Designing a minibinder for a bacterial ASCH domain-containing protein

How does a small protein hold on to a surface that mixes greasy side chains, the backbone of a strand and scattered charges? Nonpolar groups gain from being covered, while polar groups need new partners for the water they lose. This site on a bacterial ASCH domain-containing protein poses that problem to a 68-residue minibinder. All structures and outcomes here come from computer prediction rather than measurement, and real binding may differ.

The target sequence is: MGDEGSDRIEAFVGAARRASGLPIEPYDASAFGNSAAMVDELAALVVAGTKRATAGLLAGYEADGSPLPVAGDWSVVLDGTGQPVAVIRTAQVTVVAFAEVDAAFAWDEGEGDRTLAYWREEHRRFFSRSGQPFDDESPVVCERFEVVYPLPARPKRQAL

The starting binder is: MEDYELGPGNRVRVRVKSPAELLEEMKRVLRELTKENGKPVPVTVVRDSPNEPPYLYADLPPDEEAAQ

Co-folded model of the target and the binder:
Amino acid sequence: MGDEGSDRIEAFVGAARRASGLPIEPYDASAFGNSAAMVDELAALVVAGTKRATAGLLAGYEADGSPLPVAGDWSVVLDGTGQPVAVIRTAQVTVVAFAEVDAAFAWDEGEGDRTLAYWREEHRRFFSRSGQPFDDESPVVCERFEVVYPLPARPKRQAL
Amino acid sequence: MEDYELGPGNRVRVRVKSPAELLEEMKRVLRELTKENGKPVPVTVVRDSPNEPPYLYADLPPDEEAAQ
């Protein structure tokens, strides 16, 4: 992703600014997921407006040297080929014990059947494999975000 | 120390100087509030405006003794 990739991301952000009227700057560009297929899947959920949150272990941020997200941050979501597909804005970041993550957050993360039971089963499995110590009191970084560009698609047929 | 106060019953606010310090301060605040509260307390990262540094915020549940 040389200068041409950065130009594409800048052009995308320019379109987002024009469409939204928002002063999108500064921004970071990244992908959700750890394989091209997973990245594509999660990006599609973001674009659809289904995925509006993400969760990670606090210890994982520390191990990766990754900064914690902050409300107001702008991010460009990339797909599995590195193409920009959405601009999001971090809306809320709360760190809670794993056992205290609630059904509303599970719904906002938008994965699987969106239930708390599914969320706990999948994230317990995922976090247990993270290489970090994990138990029900482990701190989880719960980030909520809004999709600011493009707007979620709406079927127009039903409105008729 | 003066950058965060555990006031009667309710509010903790901790200033953070840089993004790198945010994670270390989060760890410290989570640990200290668990000791104070006897169990984990959610901690939120807040930025009041884009031009200001973020801070950490928590609402502690009211002490039952203080609620009487």

At the start, the binder's first helix lays L22, L23, M26 and L30 across a patch that includes target L58, Y61, L68, V95 and P139, while its K27 forms a salt bridge with target E62. In the binder's third strand, V43 and V45 make backbone hydrogen bonds with target V95 and V93. Binder loop residues P40, P42, R47 and P54 add contacts on either side. Each step mutates the parent, meaning the best binder so far, and only mutations that improve on it are carried forward.

What does L23->A/P42->R do to the starting binder? Computed binding goes down sharply. In the helix, L23 touches target Y61, E62 and L68, whereas alanine reaches only L68. In the loop, R42 keeps proline's contact with target V96 and adds T94 and a salt bridge to D102. The lost helix packing may outweigh those gains.

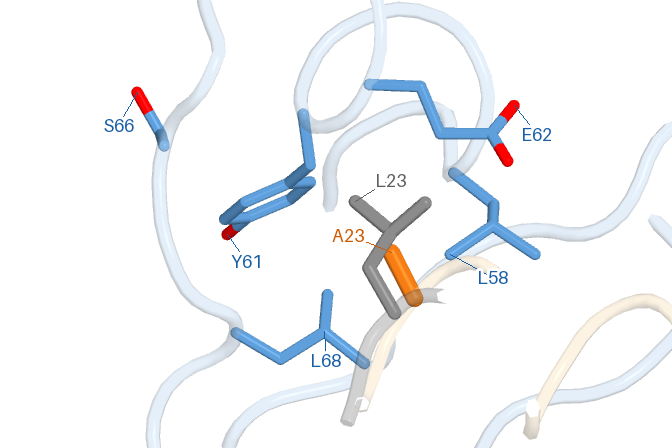
L23->A is shown near target Y61, E62 and L68, with the old side chain gray, the new one orange and target residues blue. Only one of the repeated predictions is pictured each time, with dashes for its possible hydrogen bonds; the text goes by what most predictions agree on, which may be fewer bonds.

How does the helix respond to L22->T/M26->R? This variant is predicted to bind far worse. Both original residues rest on target L68, and M26 also meets L58 and V95. The mutant cannot be placed reliably, so its contacts are unknown, but polar and charged groups plausibly suit this greasy patch poorly.

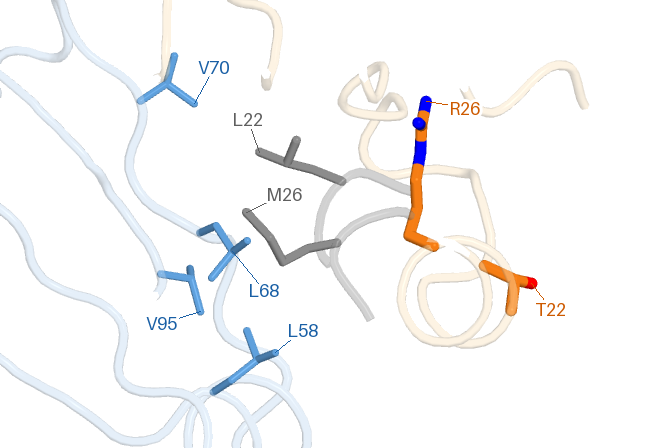
L22->T/M26->R is overlaid on the parent's pose beside target L58, L68, V70 and V95.

What about two nonpolar replacements, L22->M/P42->W? The result is far inferior by the score. The parent's L22 and P42 lie against target L68 and V96 respectively, while the variant has no dependable bound arrangement. Shape may matter as well as greasiness, though either mutation could be responsible.

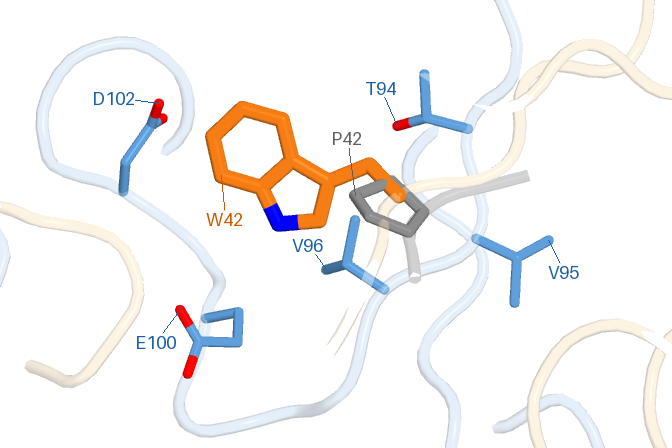
P42->W appears with target T94, V95, V96, E100 and D102.

What happens when L30->A/P40->W moves bulk from helix to loop? Computed binding falls steeply. L30 covers target V95 and P139, and P40 sits against target A97 and E137. The new pose is uncertain; alanine probably leaves its patch uncovered, and tryptophan may not fit where the compact proline does.

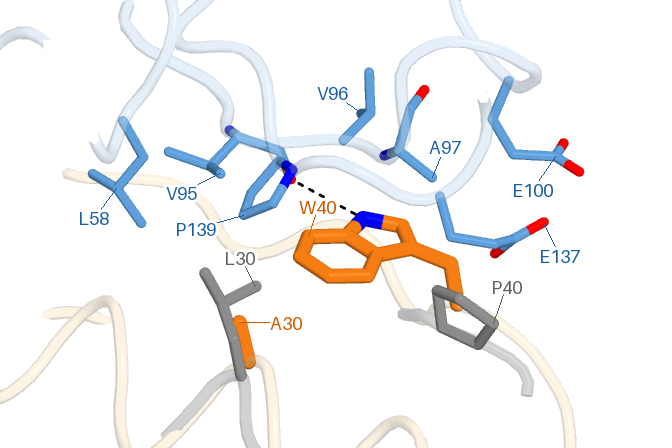
L30->A/P40->W is drawn with target V95, A97, E137 and P139.

How does K27->T/L30->I fare in the helix? It is predicted to bind much worse. No trustworthy pose emerges, but threonine cannot reproduce lysine's salt bridge to target E62, and isoleucine may meet target V95 and P139 differently from leucine. Both newcomers also branch near the backbone, which helices tend to disfavor.

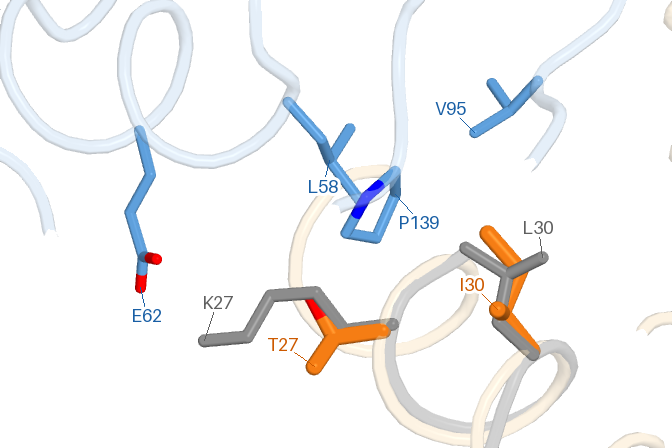
K27->T/L30->I is laid onto the parent's pose near target L58, E62, V95 and P139.

And K27->R/L30->W, at the same positions? Computed binding goes up. R27 keeps the salt bridge to target E62 and also leans on L58. W30 retains target V95 and P139 while spreading onto V96 and A97, and binder E24 no longer sits near the like-charged target E62. Broader packing and less repulsion probably explain the gain, and both mutations enter the new parent.

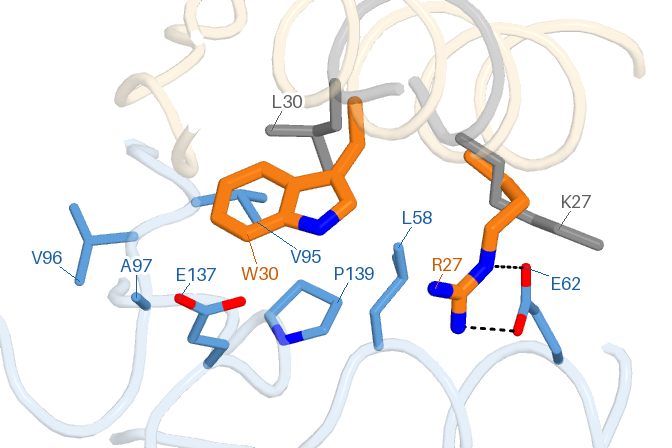
K27->R/L30->W is shown against target L58, E62, V95, V96, A97 and P139.

What comes of adding two loop arginines with D3->R/P42->R? The variant is inferior by the score. Position 3 has no lasting target contact in either form. R42 touches target T94 as well as V96, but binder P40 loses target E137, so the new contact may come at a neighbor's expense.

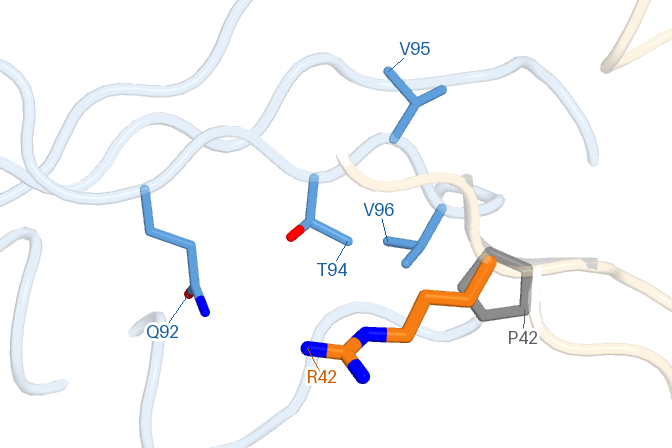
P42->R is seen beside target Q92, T94, V95 and V96.

Where does R27->S/P40->V lead? Computed binding drops a long way. Serine hydrogen-bonds to target E62 but gives up arginine's salt bridge and its packing against L58 and E62. V40 keeps target A97 and loses E137. Both losses could contribute.

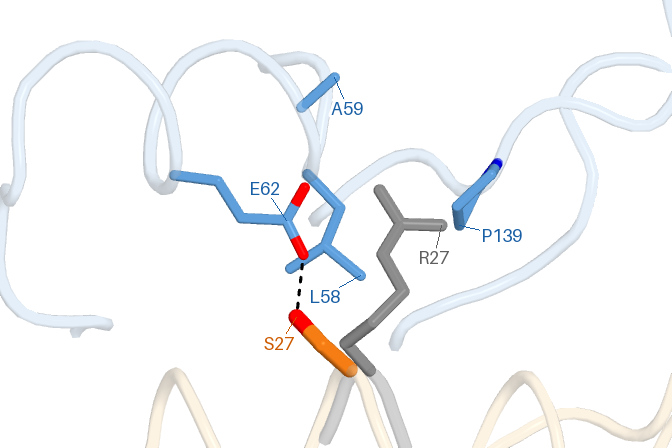
R27->S is pictured with target L58, A59, E62 and P139.

What is the effect of D3->R/V43->I? Predicted binding is about the same, so the parent stays. Position 3 still has no steady partner, and I43 in the strand makes the same backbone hydrogen bond to target V95 as valine does.

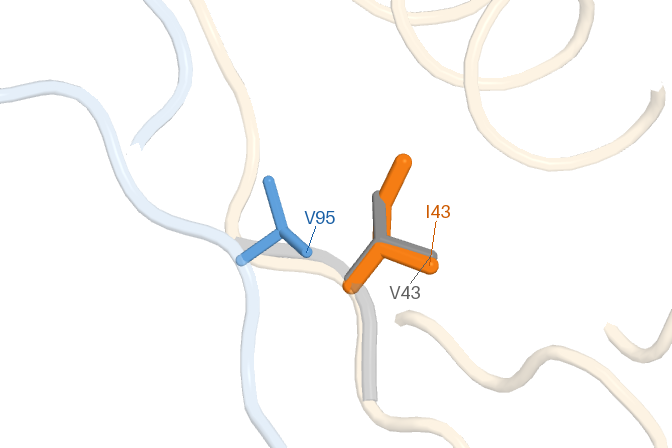
V43->I is shown next to target V95.

What if the pairing is P42->R/V43->I? This design is predicted to bind better and becomes the parent. R42 adds target T94 to its V96 contact, though it lies near the like-charged target R144. I43 keeps its backbone bond to target V95, and binder T44 loses its hydrogen bond to target T94. These contacts do not readily explain the gain, and neither mutation gave an improvement alongside D3->R.

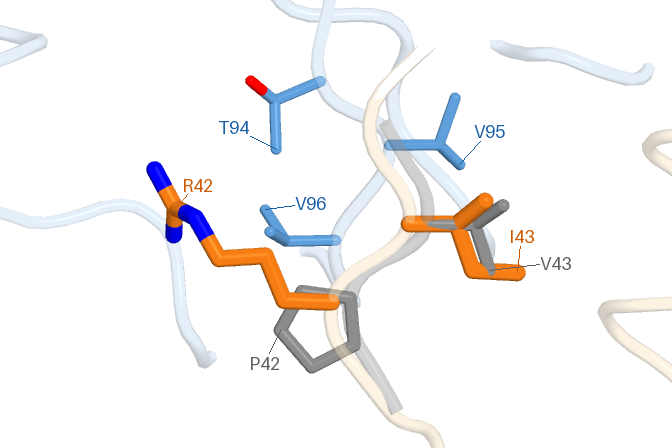
P42->R/V43->I is drawn along target T94, V95 and V96.

How does P40->K/I43->V compare with this parent? Computed binding goes down. K40 touches target E100 in place of A97 and E137, and binder K39 takes up the E137 contact. V43 preserves the backbone bond to target V95. Losing proline's rigidity may loosen the loop, although the smaller strand residue could also matter.

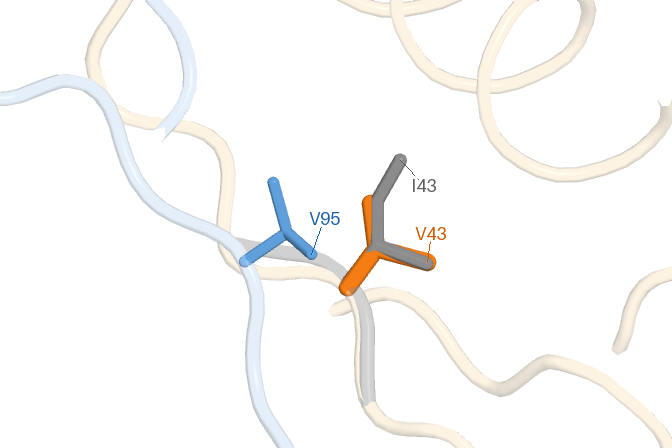
I43->V appears beside target V95.

What follows from replacing two loop glutamates through E52->A/E65->R? By the score, the variant is roughly level with the parent, and it is not kept. Neither position steadily touches the target before or after, which may be why. Binder R47 loses its hydrogen bond to the backbone of target A71 at no evident cost.

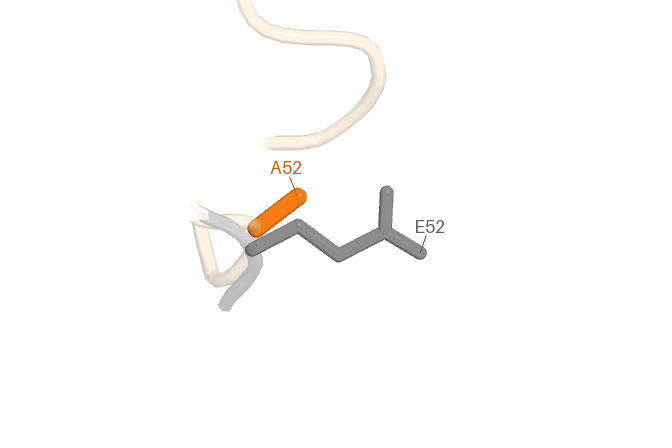
E52->A is shown with no target residue near enough to draw.

What does W30->A/V45->A do across helix and strand? The binder is predicted to bind far worse. W30 spans target V95, V96, A97 and P139, while V45 nestles against target V70 and V93. The variant's position is unresolved. Alanine can still make backbone hydrogen bonds, so the loss of nonpolar surface is the likelier cause.

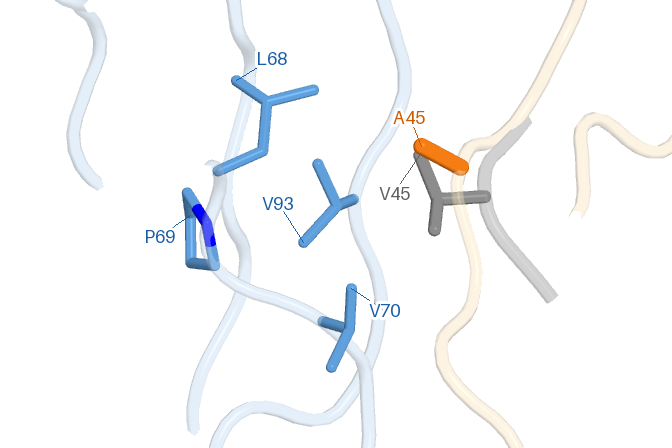
V45->A is seen among target L68, P69, V70 and V93.

And if W30->Q/R47->F puts the aromatic ring in a loop instead? Computed binding goes far down. In the parent, R47 lies on target V70 and pairs its charge with D73. The mutant has no reliable placement, but phenylalanine cannot form that salt bridge, and glutamine lacks tryptophan's broad nonpolar face.

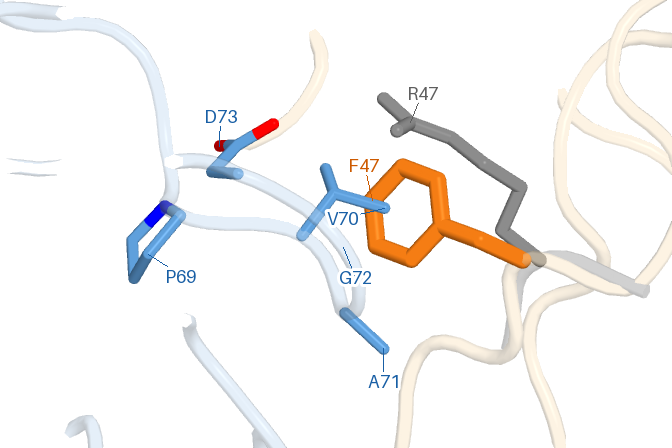
R47->F is superimposed on the parent's pose near target V70, A71 and D73.

How do the isoleucines of V41->I/T44->I perform? They leave the design far inferior by the score. Loop position 41 only grazes target V95, and V96 too after mutation, while strand position 44 just brushes target V93 and T94 in either form. Binder P40, however, shifts from target A97 and E137 to E100, suggesting an indirect effect on how the loop sits.

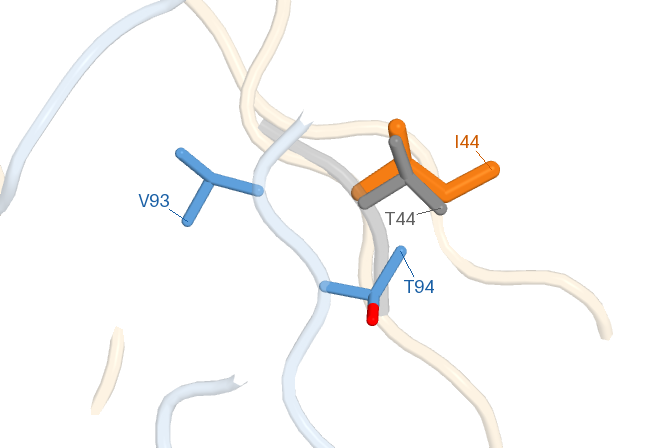
T44->I is drawn with target V93 and T94.

What does the helix make of R27->H/W30->L? Predicted binding is much worse. H27 still touches target L58 and E62, but a hydrogen bond replaces the salt bridge. L30 keeps only target P139, giving up V95, V96 and A97, and binder P40 loses target E137. Weaker charge pairing and thinner coverage probably act together.

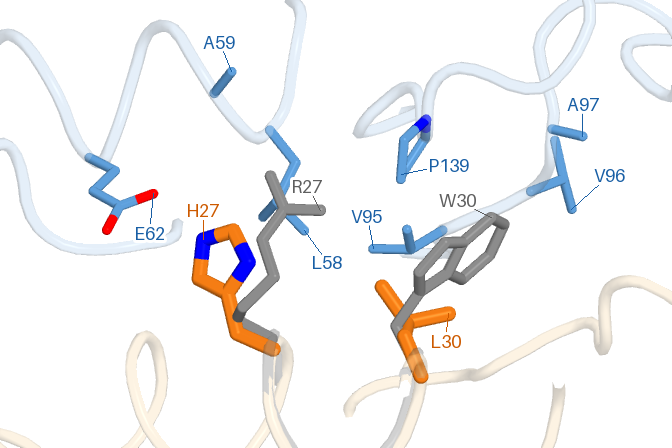
R27->H/W30->L is shown with target L58, E62, V95, V96, A97 and P139.

How does K35->E/I43->V turn out? It is predicted to bind worse. Helix position 35 has no persistent target contact with either charge, V43 keeps the backbone bond to target V95, and binder T44 regains its hydrogen bond to target T94. The contacts do not account for the decline, though both steps that restore V43 fare worse.

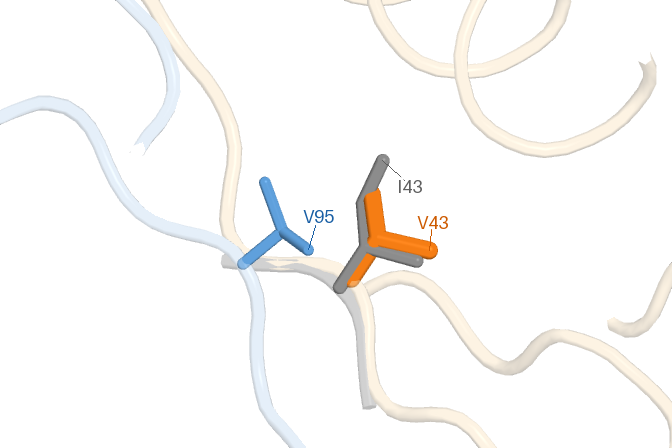
I43->V is pictured alongside target V95.

The best design overall carries K27->R/L30->W/P42->R/V43->I. It is predicted to bind far better than the start, and its interface is modelled with confidence.

Its sequence is: MEDYELGPGNRVRVRVKSPAELLEEMRRVWRELTKENGKPVRITVVRDSPNEPPYLYADLPPDEEAAQ

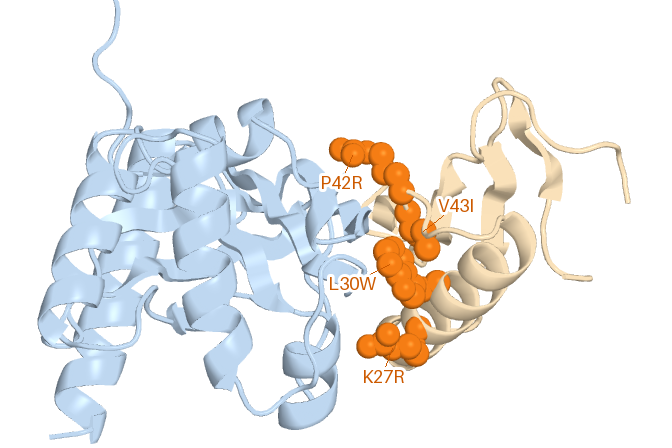
The whole final complex shows the target in pale blue and the binder in pale orange, with side chains that differ from the start as orange spheres.

What, then, does this target want? The predictions favor a helix with nonpolar L22, L23 and M26 over the patch around target L58 and L68, a long positive side chain at 27 for target E62, and a broad aromatic one at 30 over target V95, V96, A97 and P139. Arginine and tryptophan do best there, though they were introduced only as a pair. Beside the helix, the favored binder pairs its strand with target V95 and V93 through I43 and V45, seats P40 against target A97 and E137, and offers R47 to target D73. Binder R42 appears in an improvement only together with I43.

The predictions argue against shrinking the nonpolar anchors or making them polar, giving up the salt bridges to target E62 and D73, and replacing or displacing binder P40, while charge changes away from the interface show no benefit. Because every step changes two residues, these lessons are firmer for the overall pattern than for any single position.